Client: What surface does this minibinder cover on its target, a lipocalin-like domain-containing protein from an unclassified Brevundimonas?

Consultant: It covers a stretch of beta sheet and nearby loops. One binder strand pairs with the sheet's edge, and a helix lies across its face. All structures and outcomes here are computed, with no measurement behind them.

Client: The target sequence is: MKPSFAVIAVLASLAVAPRADAQATGLTGGWVHTGTQQELVIRSSIQFRSYSMPGDFNMGGTFGAGSPSNTVISTTPTPTRVTREMALIVREDGRFSWITEKSYPESATCDVRVRQEKLGQVTMSGSSATFNITKGSERAGRSCNDEVSESDRSNQTETYRVTRSGSTLRISDGTVTWTFTRHQE

The starting binder, our first baseline, is: MQYRFNVPGYTLVVEVRRDGDVPLYSLVAFDEEGNVRARSTTRSKDTSLRFLIEFVLRFLRFVLR

A model of the two together, with the target as the first chain:
């Protein structure tokens, strides 16, 4: 009985097994960043159409149903001085932990403080690092009140350009670059 | 009392509850599939529409980065 072509094809496919672990080699280690620089922070505003303000419609009642599209949300990337402290740990198998604490002014009397925690798998393609976030969270608070916000960042992917030079790792999202230094125990 | 805001990718629901001395504002963001993706809470004696809108706008800056 001659071996079938399908058996040979299966063996050939084993020879092309993924090299995900080797793809993360340049990122392996503990990395820290602390700094302040200008970043684009989204600012939102609501615009009502001139002749459809809720006050003109509100005859002293609240309506539970959706209203007509008379409200416009505008978003504007706004240059803002952001202070960041970040720790990134990448294991040899590509598992990562990335913790960010950042703060920026919302007003003259109120700062926003944000903590992000991301876990998952990172892979490299050339100088591009893709962080597949399997578990992620973001929590924000303010210095001027008890307002707390939380969001789920799980099951998301983030891609950055990465350049390493010795004990320095630079990570960029295209608009800002963070310089990390290697952290030793 | 509830307020709804539709933004790209999300439906935002704000609830104002008066179950204590100071009203509790709760905001929940639902994605297009109905899953909760984010939330925010605060207590405030200010019950004006302006406060409500500003609460939503602060939330959007946090969520949209």

What happens with Leu57Phe, Leu64Val and Arg65Lys in the binder?

Consultant: Predicted affinity decreases sharply. The model cannot place this mutant reliably, so its new contacts are unknown. Leu57 lies against target Ser44, Ser45 and Ile46, where a ring may be too bulky, but the three substitutions cannot be separated.

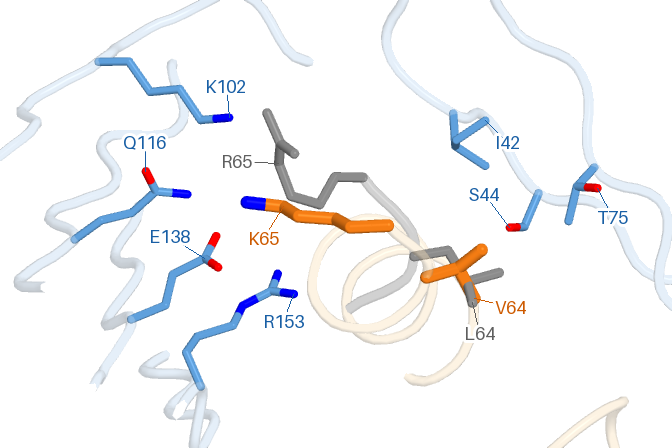
Arg65Lys and Leu64Val overlaid on the baseline pose near target Ser44, Thr75 and Arg153, with old side chains gray, new ones orange and target residues blue. In every panel, a dashed line is a polar contact in that particular model; the discussion ignores those that don't recur across predictions.

Client: And Phe55Lys, in the helix?

Consultant: This is expected to reduce affinity, and the binding position becomes uncertain. Phe55 rests on target Glu147. Lysine offers an opposite charge, but apparently that cannot replace the ring's packing.

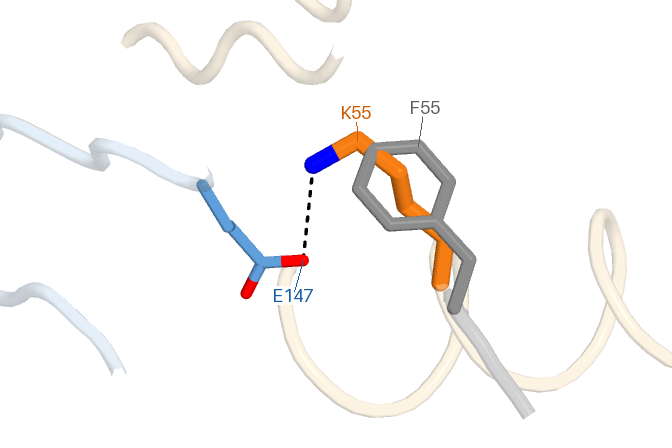
Phe55Lys beside target Glu147.

Client: What about Ala38Leu, on the pairing strand?

Consultant: The modelled interface deteriorates badly, with no dependable arrangement left. Ala38 sits against target Ser151, and a larger side chain may hold the two strands apart.

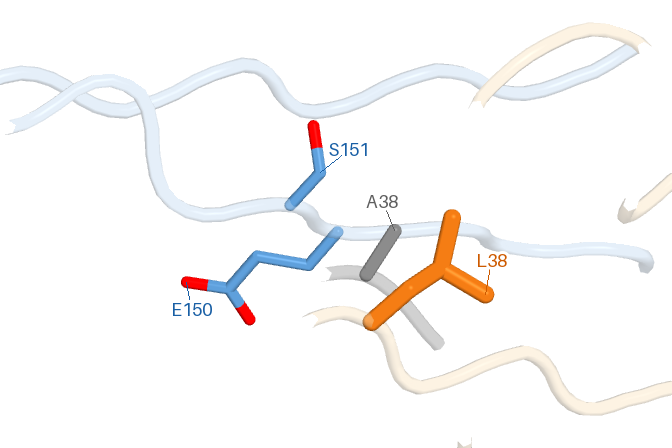
Ala38Leu with target Glu150 and Ser151.

Client: How do Arg58Tyr, Arg61Glu and Phe62His fare together?

Consultant: They are predicted to destabilize the complex greatly. In the baseline, Arg58 forms a salt bridge with target Glu147, Arg61 forms one with Glu106, and Phe62 covers a patch around Ala140. All three change at once and no clear pose emerges, so the cause stays open.

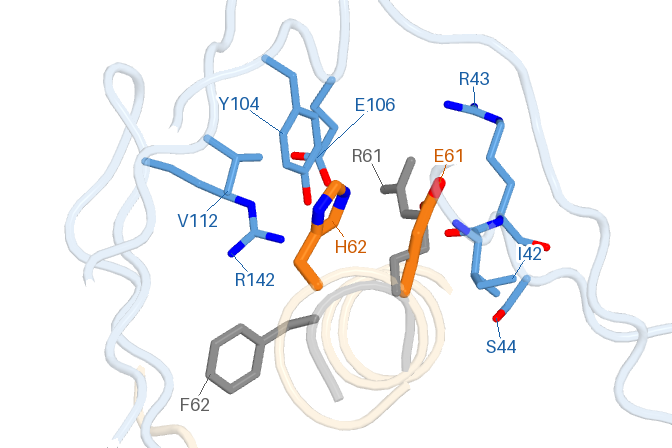
Phe62His and Arg61Glu overlaid on the baseline pose near target Arg43, Glu106 and Arg142.

Client: Suppose we combine Met1Ile, Arg58Glu and Leu64Met.

Consultant: That mutant is far less likely to bind, by the model, which finds no settled placement. Met1 has no lasting target contact and Leu64 only grazes the surface. The main suspect is Glu58, which would put a negative charge beside target Glu147.

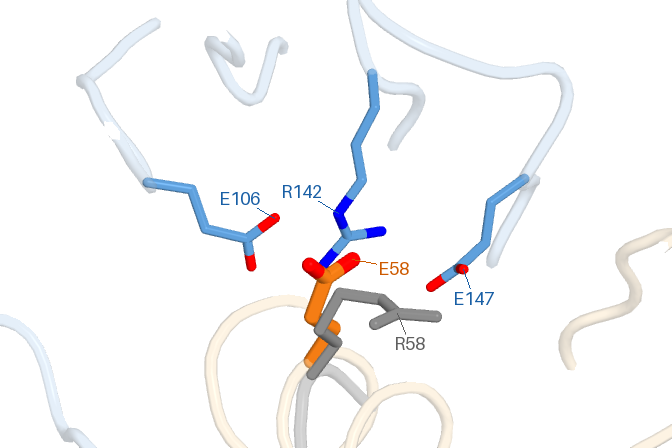
Arg58Glu overlaid on the baseline pose near target Glu106, Arg142 and Glu147.

Client: What do Arg58Asn and Arg65Ala do?

Consultant: Predicted affinity decreases steeply, and the docking is unreliable. Removing Arg65 should ease repulsion from target Lys102 and Arg153, but the short, neutral Asn58 cannot make the salt bridge to Glu147, which may matter more.

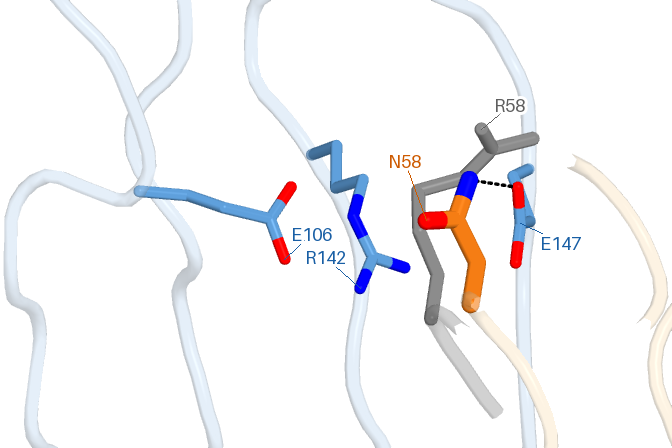
Arg58Asn among target Glu106, Arg142 and Glu147.

Client: And Arg58Lys alone?

Consultant: It is expected to reduce affinity greatly, again without a trustworthy pose. Lysine keeps the positive charge, so charge alone is insufficient. Arginine's reach and flat, hydrogen-bonding tip probably suit target Glu147 better.

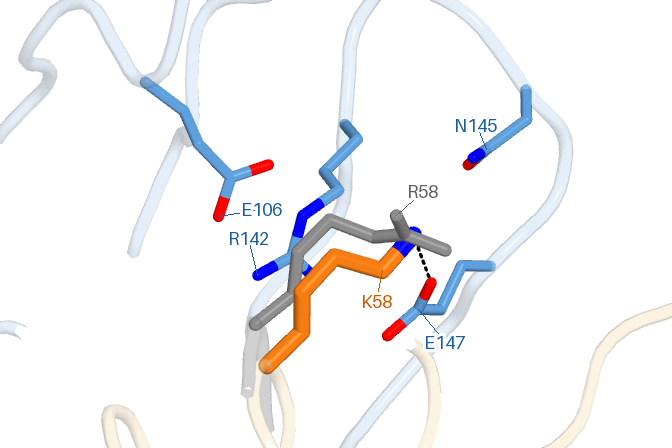
Arg58Lys with target Glu106, Arg142, Asn145 and Glu147.

Client: What comes of Arg4Val, Arg61Glu and Phe62Val?

Consultant: Predicted affinity is essentially unchanged, and the baseline stays. Glu61 gives up the salt bridge to target Glu106, now a like-charged neighbor, but forms one with Arg43 and hydrogen bonds to Ser44's backbone. Val62 keeps only Ala140 from phenylalanine's broad patch, while Val4 hardly reaches the target. Gains and losses may cancel.

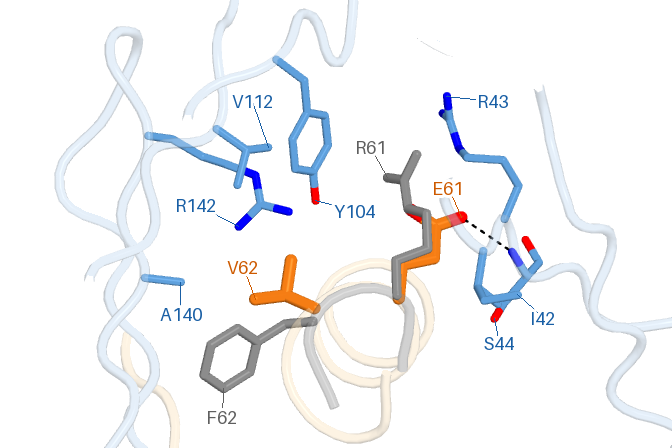
Arg61Glu and Phe62Val near target Arg43, Ser44 and Ala140.

Client: How about Arg37His, Arg39Gln and Leu64His?

Consultant: The modelled interface deteriorates severely, leaving no well-defined complex. Arg37 and Arg39 pair through their backbones with target Asp152 and Glu150, and Arg37 adds a salt bridge to Asp152. Losing both positive charges along this acidic edge could be costly, though His64 may contribute.

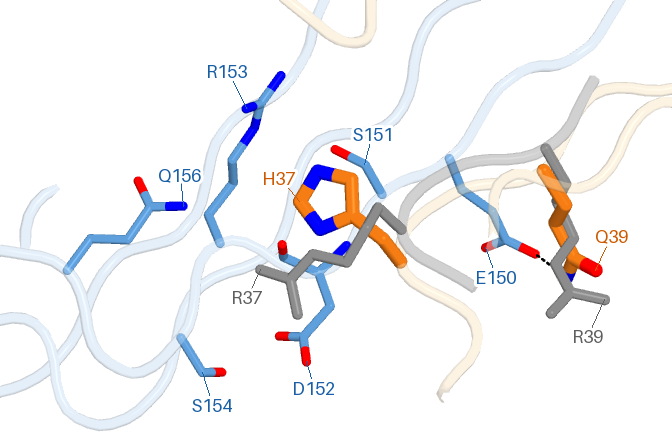
Arg37His and Arg39Gln along target Glu150, Ser151 and Asp152.

Client: What does Leu57Ala do?

Consultant: Predicted affinity increases greatly, and this mutant becomes the baseline. Where leucine lies on target Ser44, Ser45 and Ile46, alanine touches Ile46 and Ile73 and makes a backbone hydrogen bond to Ser44. Binder Ile53 also gains contact with target Phe63 and Thr71, and binder Phe5 with Phe63. The smaller side chain seems to let the helix settle against this largely hydrophobic surface.

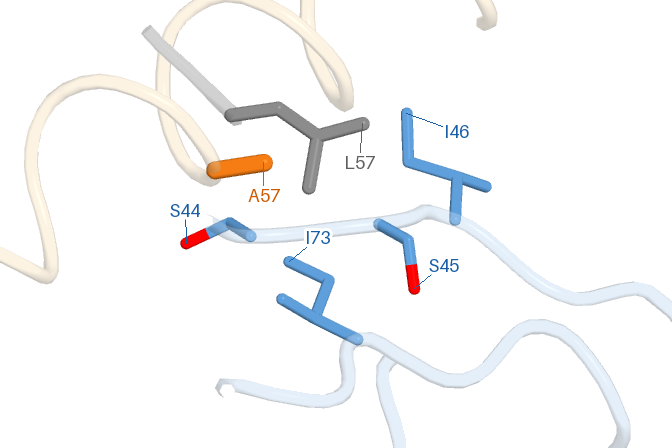
Leu57Ala with target Ser44, Ser45, Ile46 and Ile73.

Client: From there, what about Arg39Gln, Thr41Ile and Ala57Glu?

Consultant: By the model, binding becomes much less likely, and the binder's position is unresolved. Residues 39 and 41 pair with target Glu150 and Val148 through backbone atoms, which the new residues still have. Glu57 would push a larger, charged group against Ile46 and Ile73, a plausible but unisolated cause.

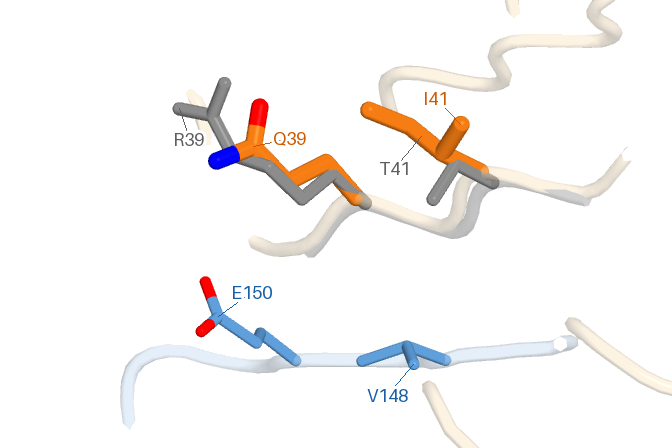
Arg39Gln and Thr41Ile overlaid on the baseline pose beside target Val148 and Glu150.

Client: And Arg37Val by itself?

Consultant: It is predicted to destabilize the complex strongly, and no convincing pose remains. Valine suits strands but cannot form Arg37's salt bridge with target Asp152, suggesting that the side chain matters alongside the backbone pairing.

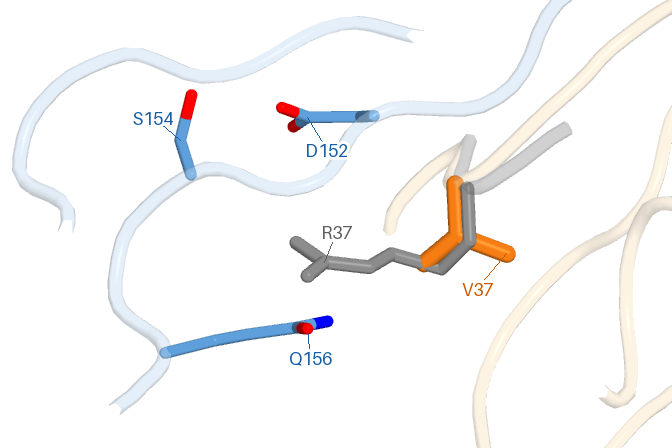
Arg37Val near target Asp152, Ser154 and Gln156.

Client: What happens with Leu64Asp?

Consultant: Predicted affinity decreases a great deal. In this baseline, Leu64 nestles against target Phe57 and Thr75. Aspartate hydrogen bonds to Thr75 but loses the aromatic contact, probably a poor trade for a charged group on a hydrophobic patch.

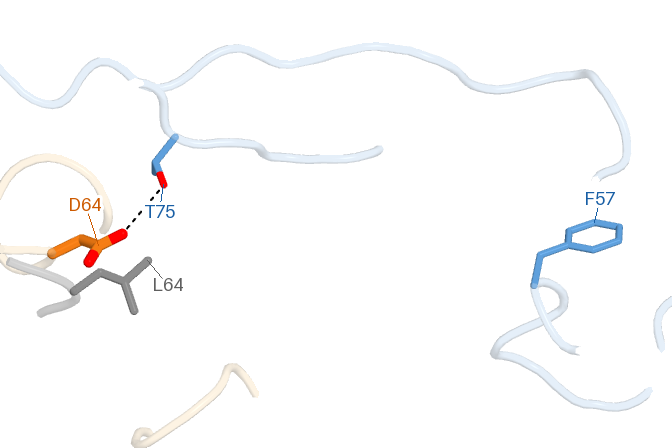
Leu64Asp with target Phe57 and Thr75.

Client: How do Leu52Ala and Arg58Met fare?

Consultant: The pair is expected to reduce affinity sharply, with no reliable placement. Leu52 only brushes target Phe63, though it may support the binder's fold. Methionine is long but cannot form the salt bridge to Glu147, consistent with the other replacements of Arg58.

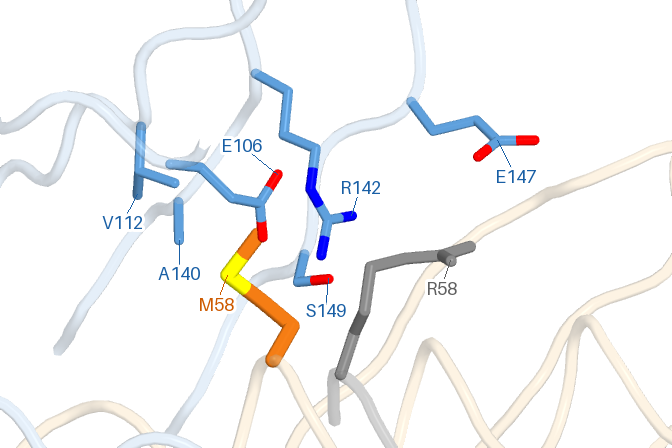
Arg58Met near target Glu106, Arg142 and Glu147.

Client: What about Leu49Arg?

Consultant: The modelled interface holds about level, so Leu49 stays. Arginine leaves leucine's contact with target Phe63 and just skims Thr71, while binder Arg39 gains a salt bridge with Glu150. Position 49 seems comparatively tolerant.

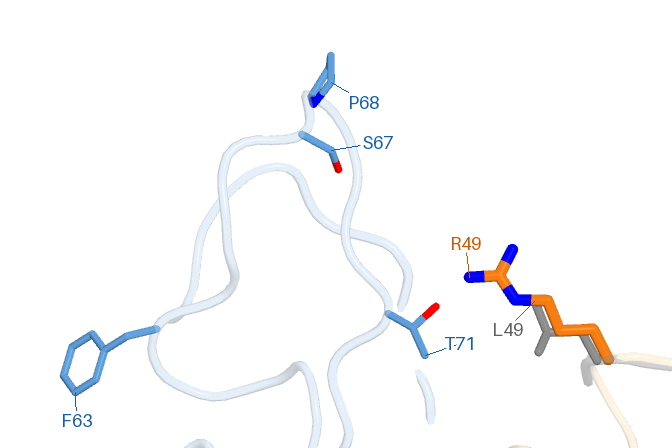
Leu49Arg near target Phe63 and Thr71.

Client: What do Pro8Gln, Thr42Arg and Ile53Leu give?

Consultant: Together they are predicted to stabilize the complex, and all three enter the baseline. Arg42 replaces threonine's hydrogen bond to target Asp146 with salt bridges to both Asp146 and Glu147. Gln8 sits more fully on target Phe57 than proline does, and Leu53 keeps Ile46 and Phe63 but loses Thr71. Charge matching at the acidic loop is an appealing explanation, though no substitution is tested alone.

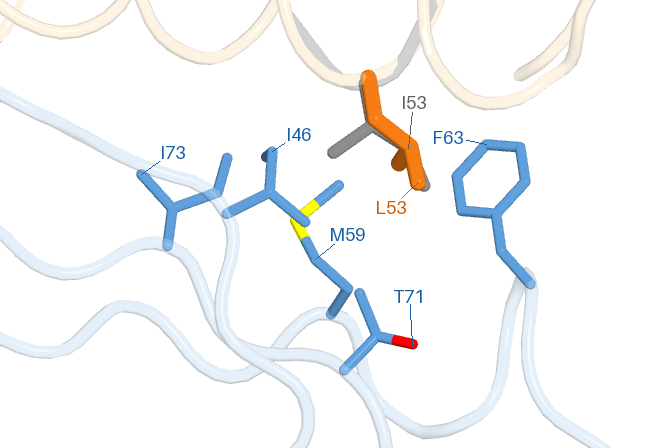
Ile53Leu among target Ile46, Phe63, Thr71 and Ile73.

Client: And Arg61Glu with Arg65Gln?

Consultant: The modelled interface improves, and both are kept. Arg61 makes only glancing contacts in this baseline, whereas Glu61 forms a salt bridge with target Arg43 and hydrogen bonds with Ser44, despite nearby Glu106. Gln65 removes a positive charge near target Arg153 and hydrogen bonds to Ile42's backbone. Either could help, and the earlier mutants containing Glu61 do not isolate its effect.

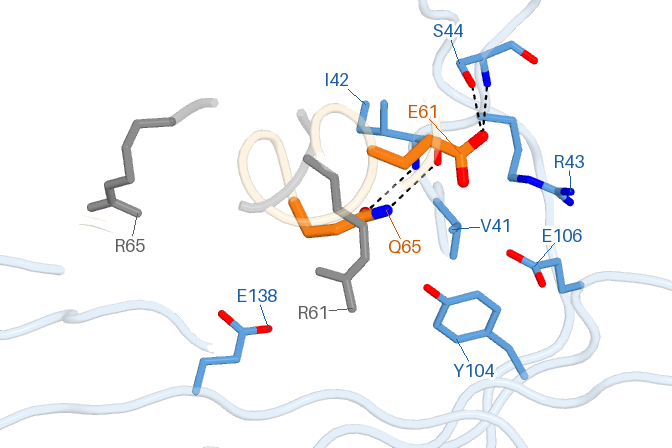
Arg61Glu and Arg65Gln with target Ile42, Arg43, Ser44 and Glu106.

Client: Which design is best overall?

Consultant: That one, carrying Pro8Gln, Thr42Arg, Ile53Leu, Leu57Ala, Arg61Glu and Arg65Gln. Its predicted affinity is far above the starting binder's, and the model is confident of its interface.

Its sequence is: MQYRFNVQGYTLVVEVRRDGDVPLYSLVAFDEEGNVRARSTRRSKDTSLRFLLEFVARFLEFVLQ

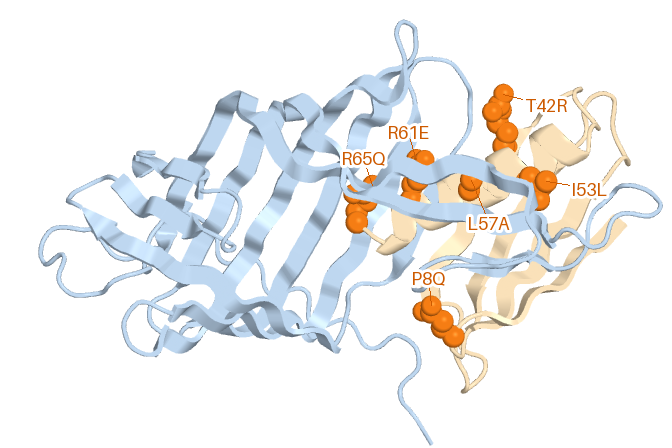
The whole final complex, with the target pale blue, the binder pale orange and side chains that differ from the start as orange spheres.

Client: So what does this target want from a binder?

Consultant: The predictions favor a strand, binder residues 37 to 43, paired along the target's acidic stretch from Asp146 to Asp152. They favor arginine at 37, a small residue at 38 and, less certainly, arginine at 42.

On the helix, they favor alanine at 57 against target Ile46 and Ile73, arginine at 58 and phenylalanine at 55 beside Glu147, and a hydrophobic residue at 64 against Phe57. Leu53 and Phe62 add packing, while Glu61 and Gln65, supported only as a pair, suit the target's Ile42 to Ser44 segment.

They argue against bulk at 38 or 57, lysine at 55, aspartate at 64, and giving up arginine at 37 or 58, where even the like-charged lysine at 58 falls well short in the model.